# Editing a minibinder against the UPF0102 protein FD145_541

The starting design is a 67-residue minibinder that lays two helices against its target, the UPF0102 protein FD145_541 from the Cyanobacteriota/Melainabacteria group.

Target: MGKESFQIGITGEIIAVEYLTQKGLSVIDRNFHSQQGEIDIIAKDGDIIVFVEVKYYSFRSYGSPLGSVRKSKRQSIIHAAQTFLYKKNLRQINCRFDVISIYRDSGGKTNIDYIKDAFYVN

Starting design: SQAEKEDLEMEPLLTNALRRAIREAKEKGEDVKQVIREIYEPMVGFLKFPENKRRLERAKERFLAEQ

Computed backbone of the complex, before any changes:
Amino acid sequence: MGKESFQIGITGEIIAVEYLTQKGLSVIDRNFHSQQGEIDIIAKDGDIIVFVEVKYYSFRSYGSPLGSVRKSKRQSIIHAAQTFLYKKNLRQINCRFDVISIYRDSGGKTNIDYIKDAFYVN
Amino acid sequence: SQAEKEDLEMEPLLTNALRRAIREAKEKGEDVKQVIREIYEPMVGFLKFPENKRRLERAKERFLAEQ
């Protein structure tokens, strides 16, 4: 569980970075850490800064909504995004929060779902 | 089949992702061969069909030989 789960997470991130690049986004940072949270991938989509959470499942759980992010995790990501913008002196900039879900279906096929605007700052 | 077609679309993404991982390992001064060994098995598990797994394996062998 631990070693294989860690290696799957790294592999999932690399796949997500390549996926986003092929979609035309420019990846500008990865594994950004703050004291209050972390962001897997930070990218630009034109003038928009996009904060991307990568979710990886070895098997898609029955009934789990694709792209969902728990409230506490959303708050952590938002705090880390604010820290990133502060450190980069980025003010009055358009941002959004996206999710990439990488999961294996029952037939053993891997799927990638990209959910733009998966959640908002309220 | 549609499942095989979808697997074919995944294989080029994985090959490019593997190449990216190698480039990044070189930039960080990491052991490229060890990085490949650690990420390859989860990557091949993303593919269902043996012919696509073989394509990824040949890419891996090529990238290792270039190191």

On the binder's first helix, Met10 touches target Thr110 and Ile112, while Leu13, Leu14 and Ala17 cover a target helix around Ile15 and Glu18. Binder Glu6, Arg20 and Glu24 form salt bridges with target Lys109, Glu18 and Arg30, respectively. On the second helix, Pro42 and Met43 meet target Thr11, and Phe46 sits among target Ile15, Tyr56, Ile102 and Thr110.

All structures and binding outcomes here come from a model, not from measurement. Each round edits the parent, meaning the best binder design so far.

## Round 1

What do M10L and L13F do together?

Result: Computed binding falls sharply. In the parent, Met10 touches target Thr110 and Ile112, and Leu13 touches target Glu18 and Tyr19. Both replacements are hydrophobic, so shape may be the problem, but the model cannot place the variant reliably and neither edit is isolated.

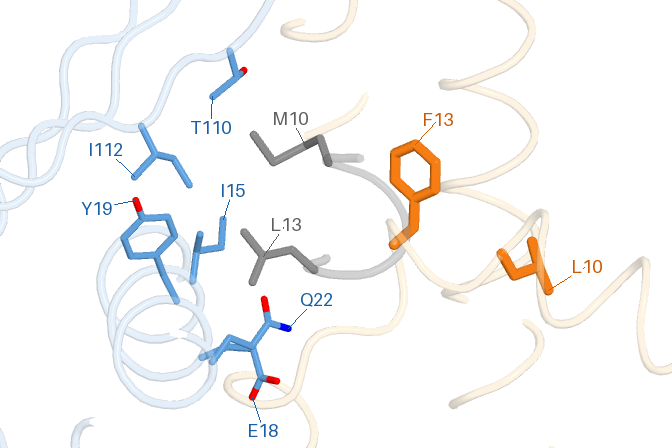
M10L and L13F on the parent's pose, with old side chains gray, new ones orange and target residues, including Tyr19 and Ile112, blue. The close-ups each come from a single predicted structure, whose polar contacts are dashed; the text goes by what most predictions agree on, which may be fewer bonds.

## Round 2

How does the design fare with E6Y, M43N and K48H?

Result: It scores far below the parent, and its position becomes uncertain. The edits remove the charge that pairs with target Lys109, put a polar amide by target Thr11 and replace the lysine that hydrogen-bonds to the target Gly107 backbone. Any of these could contribute.

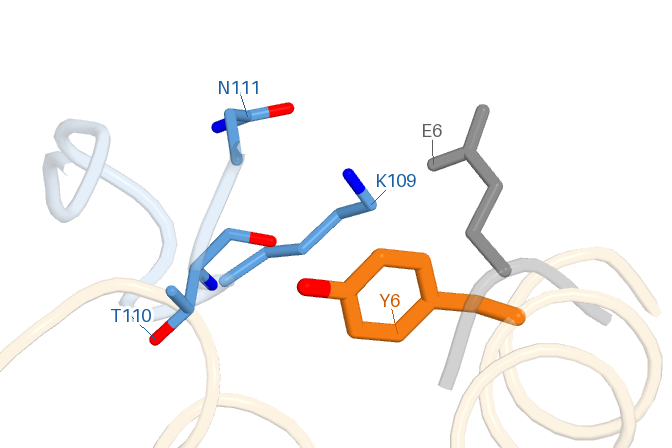
E6Y on the parent's pose, near target Lys109, Thr110 and Asn111.

## Round 3

What follows from N16K, E38S and K48R?

Result: Computed binding goes up greatly, and all three edits carry forward. Binder positions 16 and 38 still touch target Glu18 and Gln7, respectively. In the binder's loop, Arg48 trades lysine's hydrogen bond to target Gly107 for contact with target Lys109, despite their like charges. These contacts do not readily explain so large a gain or single out one edit.

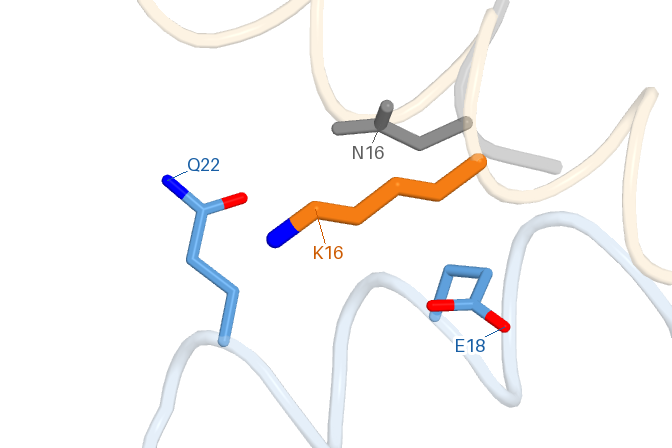
N16K beside target Glu18 and Gln22.

## Round 4

What is the effect of F46E?

Result: The edit is computed to be highly unfavorable, leaving no dependable binding mode. The parent's Phe46 rests against target Ile15, Ile102, Thr110 and Ile112, between helix and strands. A carboxylate probably cannot repay the cost of shedding water in such nonpolar surroundings.

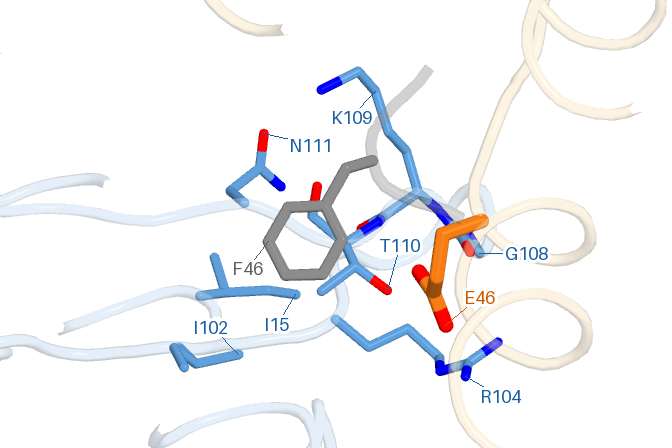
F46E on the parent's pose, among target Ile15, Ile102 and Thr110.

## Round 5

How do E9Q, E24K and M43A change the prediction?

Result: The variant is far less likely to bind, by the model, which finds no convincing placement. Binder Glu9 has no stable partner, and Met43 only grazes target Thr11 and Ile15. E24K reverses the charge that pairs with target Arg30, a plausible cost that cannot be separated from the other edits.

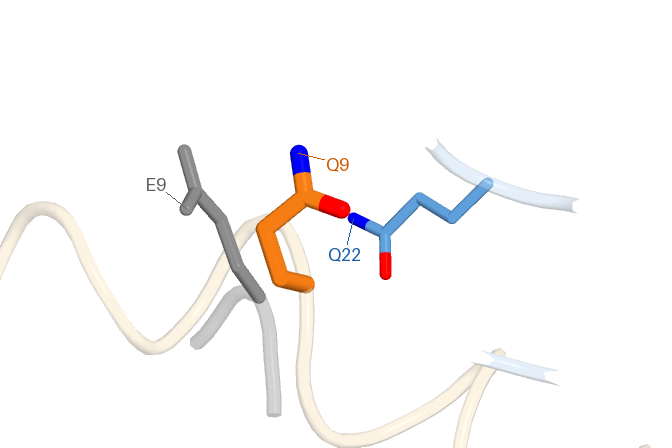
E9Q on the parent's pose, near target Gln22.

## Round 6

What does P42S do?

Result: It underperforms badly in silico. Binder Pro42 lies against target Thr11, whereas the serine variant cannot be positioned with confidence. The proline ring may supply a compact nonpolar contact, shape the second helix, or both.

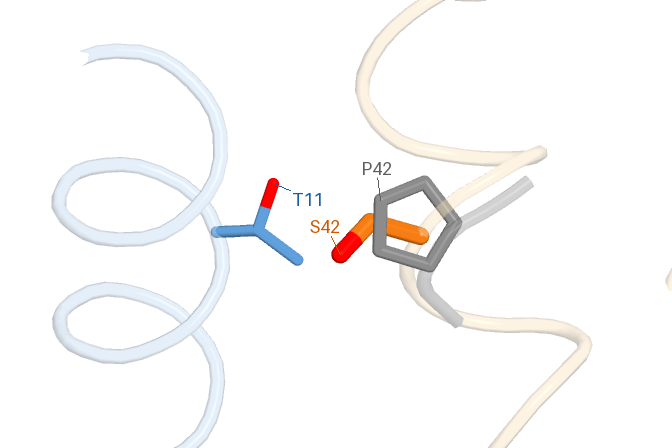
P42S on the parent's pose, beside target Thr11.

## Round 7

How does M10G compare with the parent?

Result: It scores far lower, with no clear docking position. Glycine removes the side chain that reaches target Ile112 and also tends to loosen helices, so both packing and helix stability may suffer.

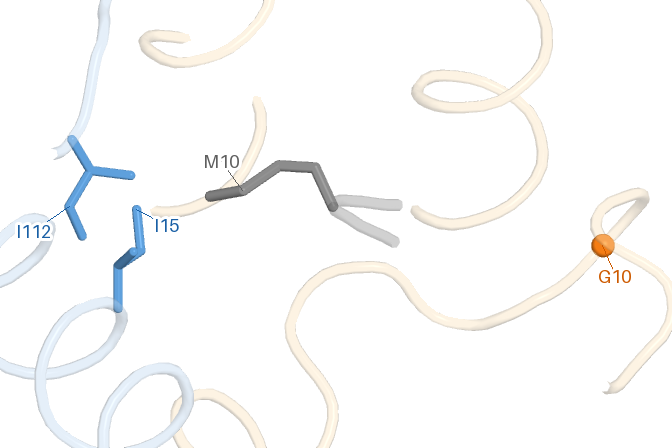
M10G on the parent's pose, near target Ile15 and Ile112.

## Round 8

What happens with R20H and R48L?

Result: Computed binding drops steeply, and the modelled complex is unreliable. The parent's Arg20 lies along target Ile14 and Val17 and pairs with target Glu18, a combination that a shorter, mostly neutral histidine is unlikely to match. Replacing Arg48, which touches target Lys109, may also matter.

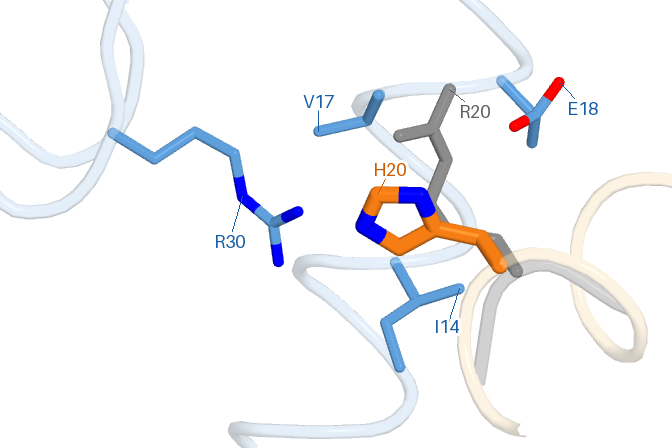
R20H on the parent's pose, near target Ile14, Val17 and Glu18.

## Round 9

What if R20H comes with F46Q?

Result: This pair is computed to be strongly unfavorable. It gives up both the arginine that pairs with target Glu18 and the ring that meets target Ile15 and Ile102. No trustworthy arrangement emerges, and each edit's share is unknown.

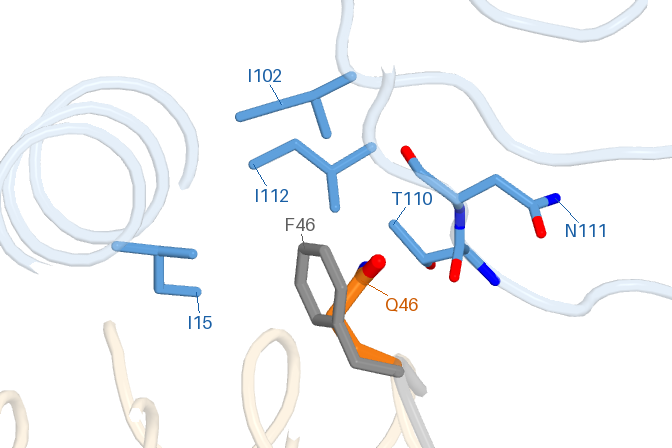
F46Q on the parent's pose, among target Ile15, Ile102 and Ile112.

## Round 10

Where does E9I leave the design?

Result: It scores far below the parent and has no settled position on the target. Binder Glu9 makes no consistent target contact in the parent, so contacts do not explain this. A polar side chain may simply suit this part of the first helix better.

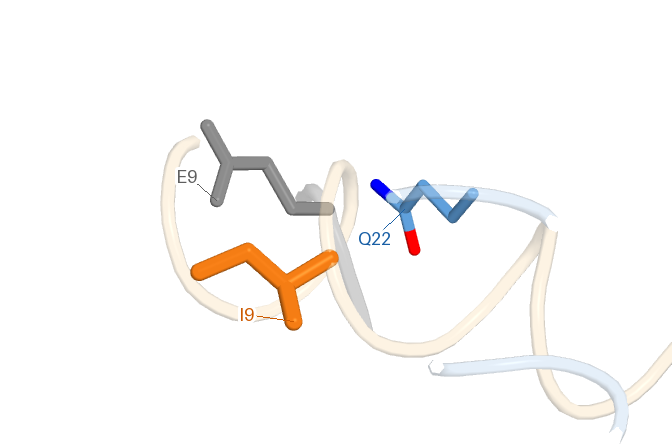
E9I on the parent's pose, near target Gln22.

## Round 11

What comes of K16N and I39H?

Result: The variant outperforms the parent in silico and replaces it. Where Ile39 only brushes target Thr11, His39 hydrogen-bonds to it and lies against both it and target Ile10. The restored Asn16 still touches target Glu18. Elsewhere, binder Glu6 regains its salt bridge to target Lys109 and Met10 regains target Thr110, while Phe46 loses target Ile112. Histidine's polar ring plausibly suits the threonine hydroxyl, though K16N may share the credit.

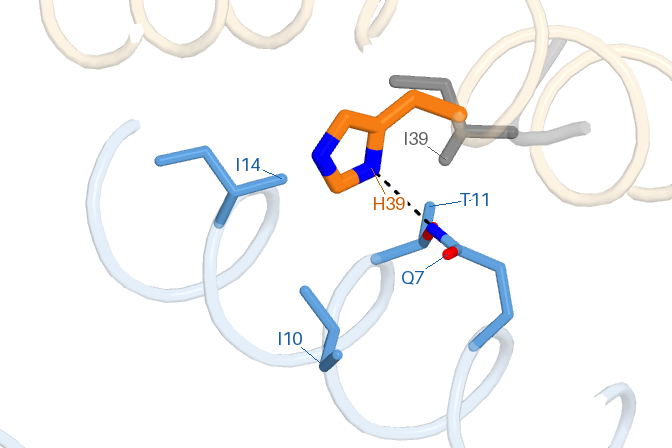
I39H beside target Gln7, Ile10, Thr11 and Ile14.

## Round 12

How does the model respond to M43L?

Result: Computed binding goes down. Leucine touches target Thr11 and Ile15 just as methionine does, but binder Ala17 loses contact with target Glu18. The branched side chain may seat the helices less well than flexible methionine.

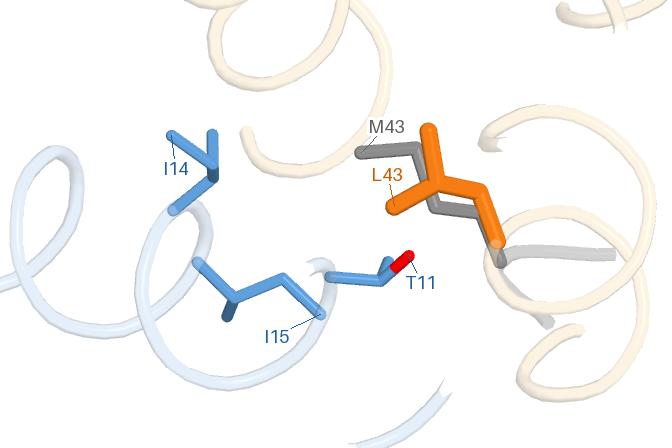
M43L beside target Thr11, Ile14 and Ile15.

## Round 13

What is the combined effect of E6Q, R20K and R48I?

Result: By the model, binding becomes much less likely, and the binder's placement is doubtful. Gln6 lacks the charge to pair with target Lys109. Lys20 stays positive but lacks the guanidinium group that engages target Glu18 and Thr21. The Ile48 side chain cannot hydrogen-bond to the target Gly107 backbone, as Arg48 does in this parent. Any or all may be responsible.

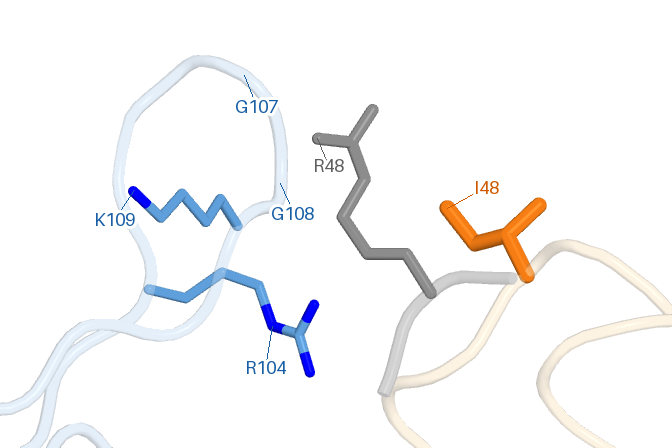
R48I on the parent's pose, near target Gly107, Gly108 and Lys109.

## Round 14

How do M43I and F46S fare?

Result: Together they underperform heavily in silico and yield no credible complex. Serine is probably too small and polar to cover target Ile15 and Ile102. Isoleucine adds branching near target Thr11, which may cost something too, as leucine does in round 12.

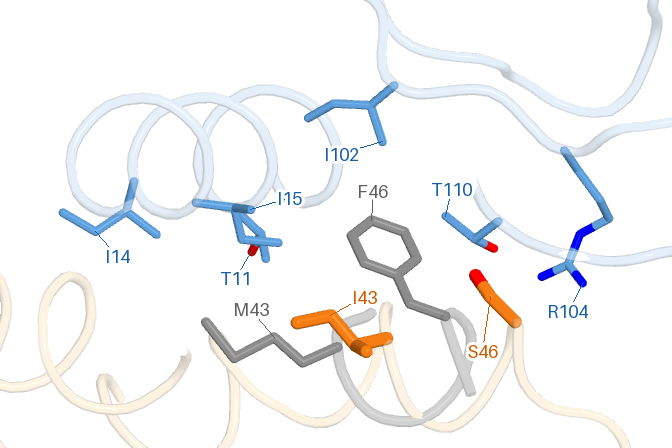
M43I and F46S on the parent's pose, near target Thr11, Ile15 and Ile102.

## Round 15

What does L13N do?

Result: Computed binding goes down by a wide margin. Asn13 keeps target Glu18 and Tyr19, exchanges target Ile15 for Gln22 and hydrogen-bonds to the Tyr19 backbone. Among other shifts, binder Met10 loses target Thr110 and Arg20 loses its hydrogen bond to target Thr21. The new bond apparently does not compensate for putting a polar amide in place of a hydrophobic side chain.

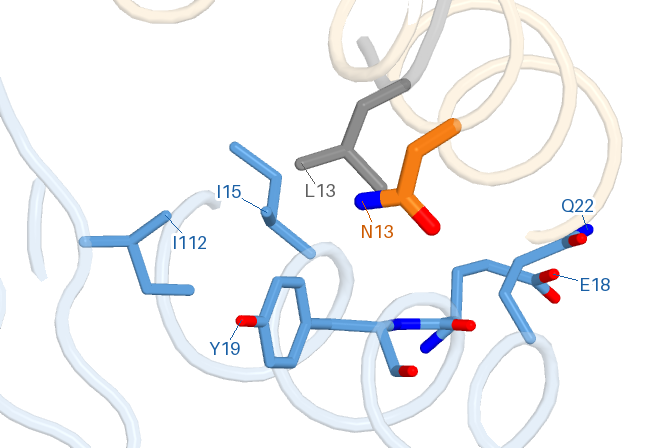
L13N among target Ile15, Glu18, Tyr19 and Gln22.

## Round 16

What happens with E6V and R48K?

Result: The variant scores far below the parent. Val6 gives up the salt bridge to target Lys109 and only skims target Thr110. Lys48 makes glancing contact with target Gly107 and Gly108, without arginine's hydrogen bond. Both edits appear to loosen the hold on the same stretch of the target.

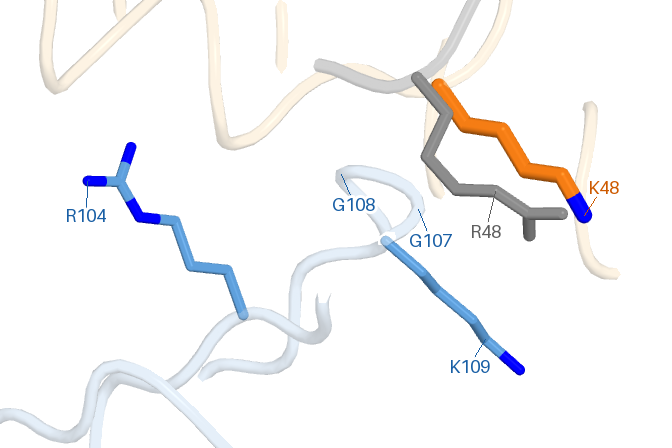
R48K near target Gly107, Gly108 and Lys109.

## Round 17

How does a variant with R20L, F46D and R48K compare?

Result: The combination is computed to be very unfavorable. Leu20 keeps only target Val17, losing the salt bridge to target Glu18. Asp46 hydrogen-bonds to target Tyr56 but leaves target Ile15 and Ile102. Lys48 retains the bond to target Gly107 but loses target Lys109. The new polar contacts seem a poor exchange for the lost packing and charge pairing.

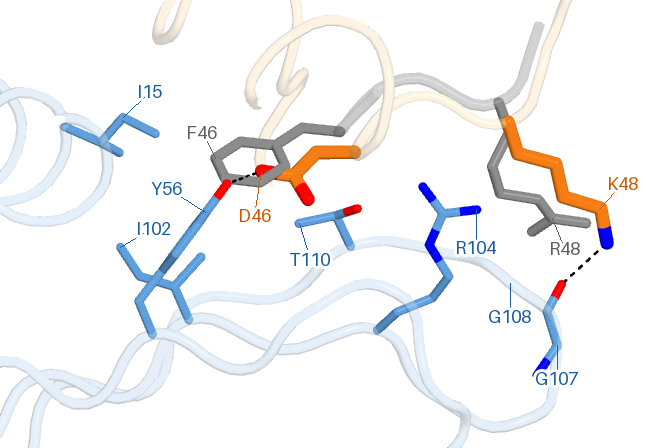
F46D and R48K among target Ile15, Tyr56, Ile102 and Gly107.

## Round 18

What is the effect of L13V?

Result: Computed binding goes up, and the edit is kept. Val13 touches target Glu18, Tyr19 and Gln22, but no longer Ile15. Binder Met10 exchanges target Thr110 for Tyr19, and Ala17 gains target Ile14, although Glu6 loses its salt bridge to target Lys109 and Arg20 nears the like-charged target Arg30. Valine has the same neighbors as asparagine in round 15, which suggests that its compact, nonpolar character makes the difference.

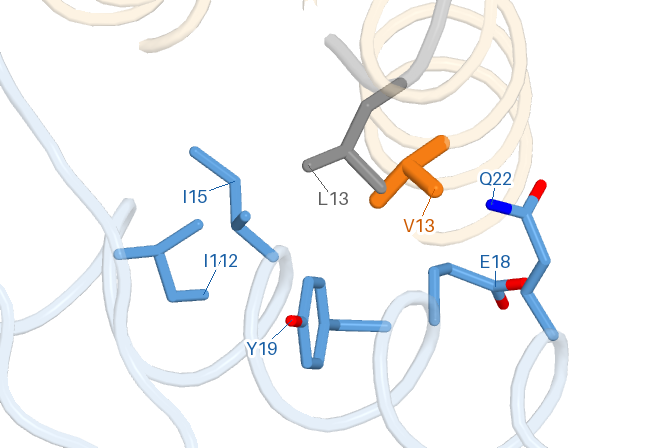
L13V among target Ile15, Glu18, Tyr19 and Gln22.

## What this target wants from a binder

The best design is that of round 18. It carries L13V, E38S, I39H and K48R, scores far above the start and has a confidently predicted interface.

Final design: SQAEKEDLEMEPVLTNALRRAIREAKEKGEDVKQVIRSHYEPMVGFLRFPENKRRLERAKERFLAEQ

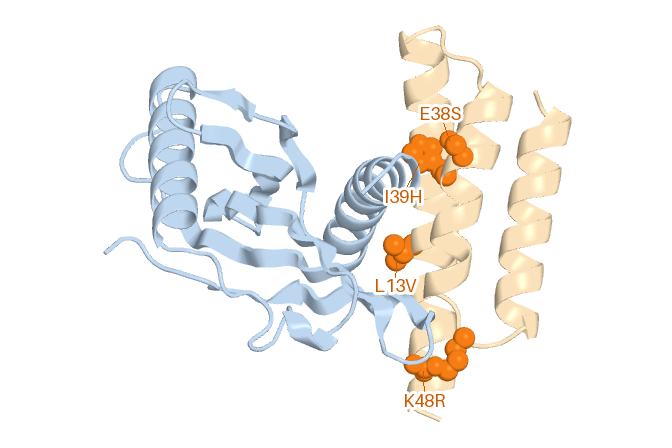
The final complex, with the target pale blue, the binder pale orange and side chains that differ from the start as orange spheres.

The predictions favor nonpolar cover for the target helix from Thr11 to Tyr19 and for the neighboring strands at Ile102, Thr110 and Ile112. Single edits support Phe46 between helix and strands, a compact valine at binder position 13, Met10 over glycine, Pro42 over serine and Met43 over leucine.

Around that core, the favored design pairs Arg20 with target Glu18 and Glu24 with target Arg30, hydrogen-bonds His39 to target Gln7 and Thr11, and sets Arg48 against target Lys109. These preferences are less certain because they rest on combined edits.

The predictions argue against polar or charged replacements at binder positions 13 and 46, even when a hydrogen bond is gained. They also disfavor isoleucine in place of Glu9, so a side chain without a steady target contact is not necessarily free to change.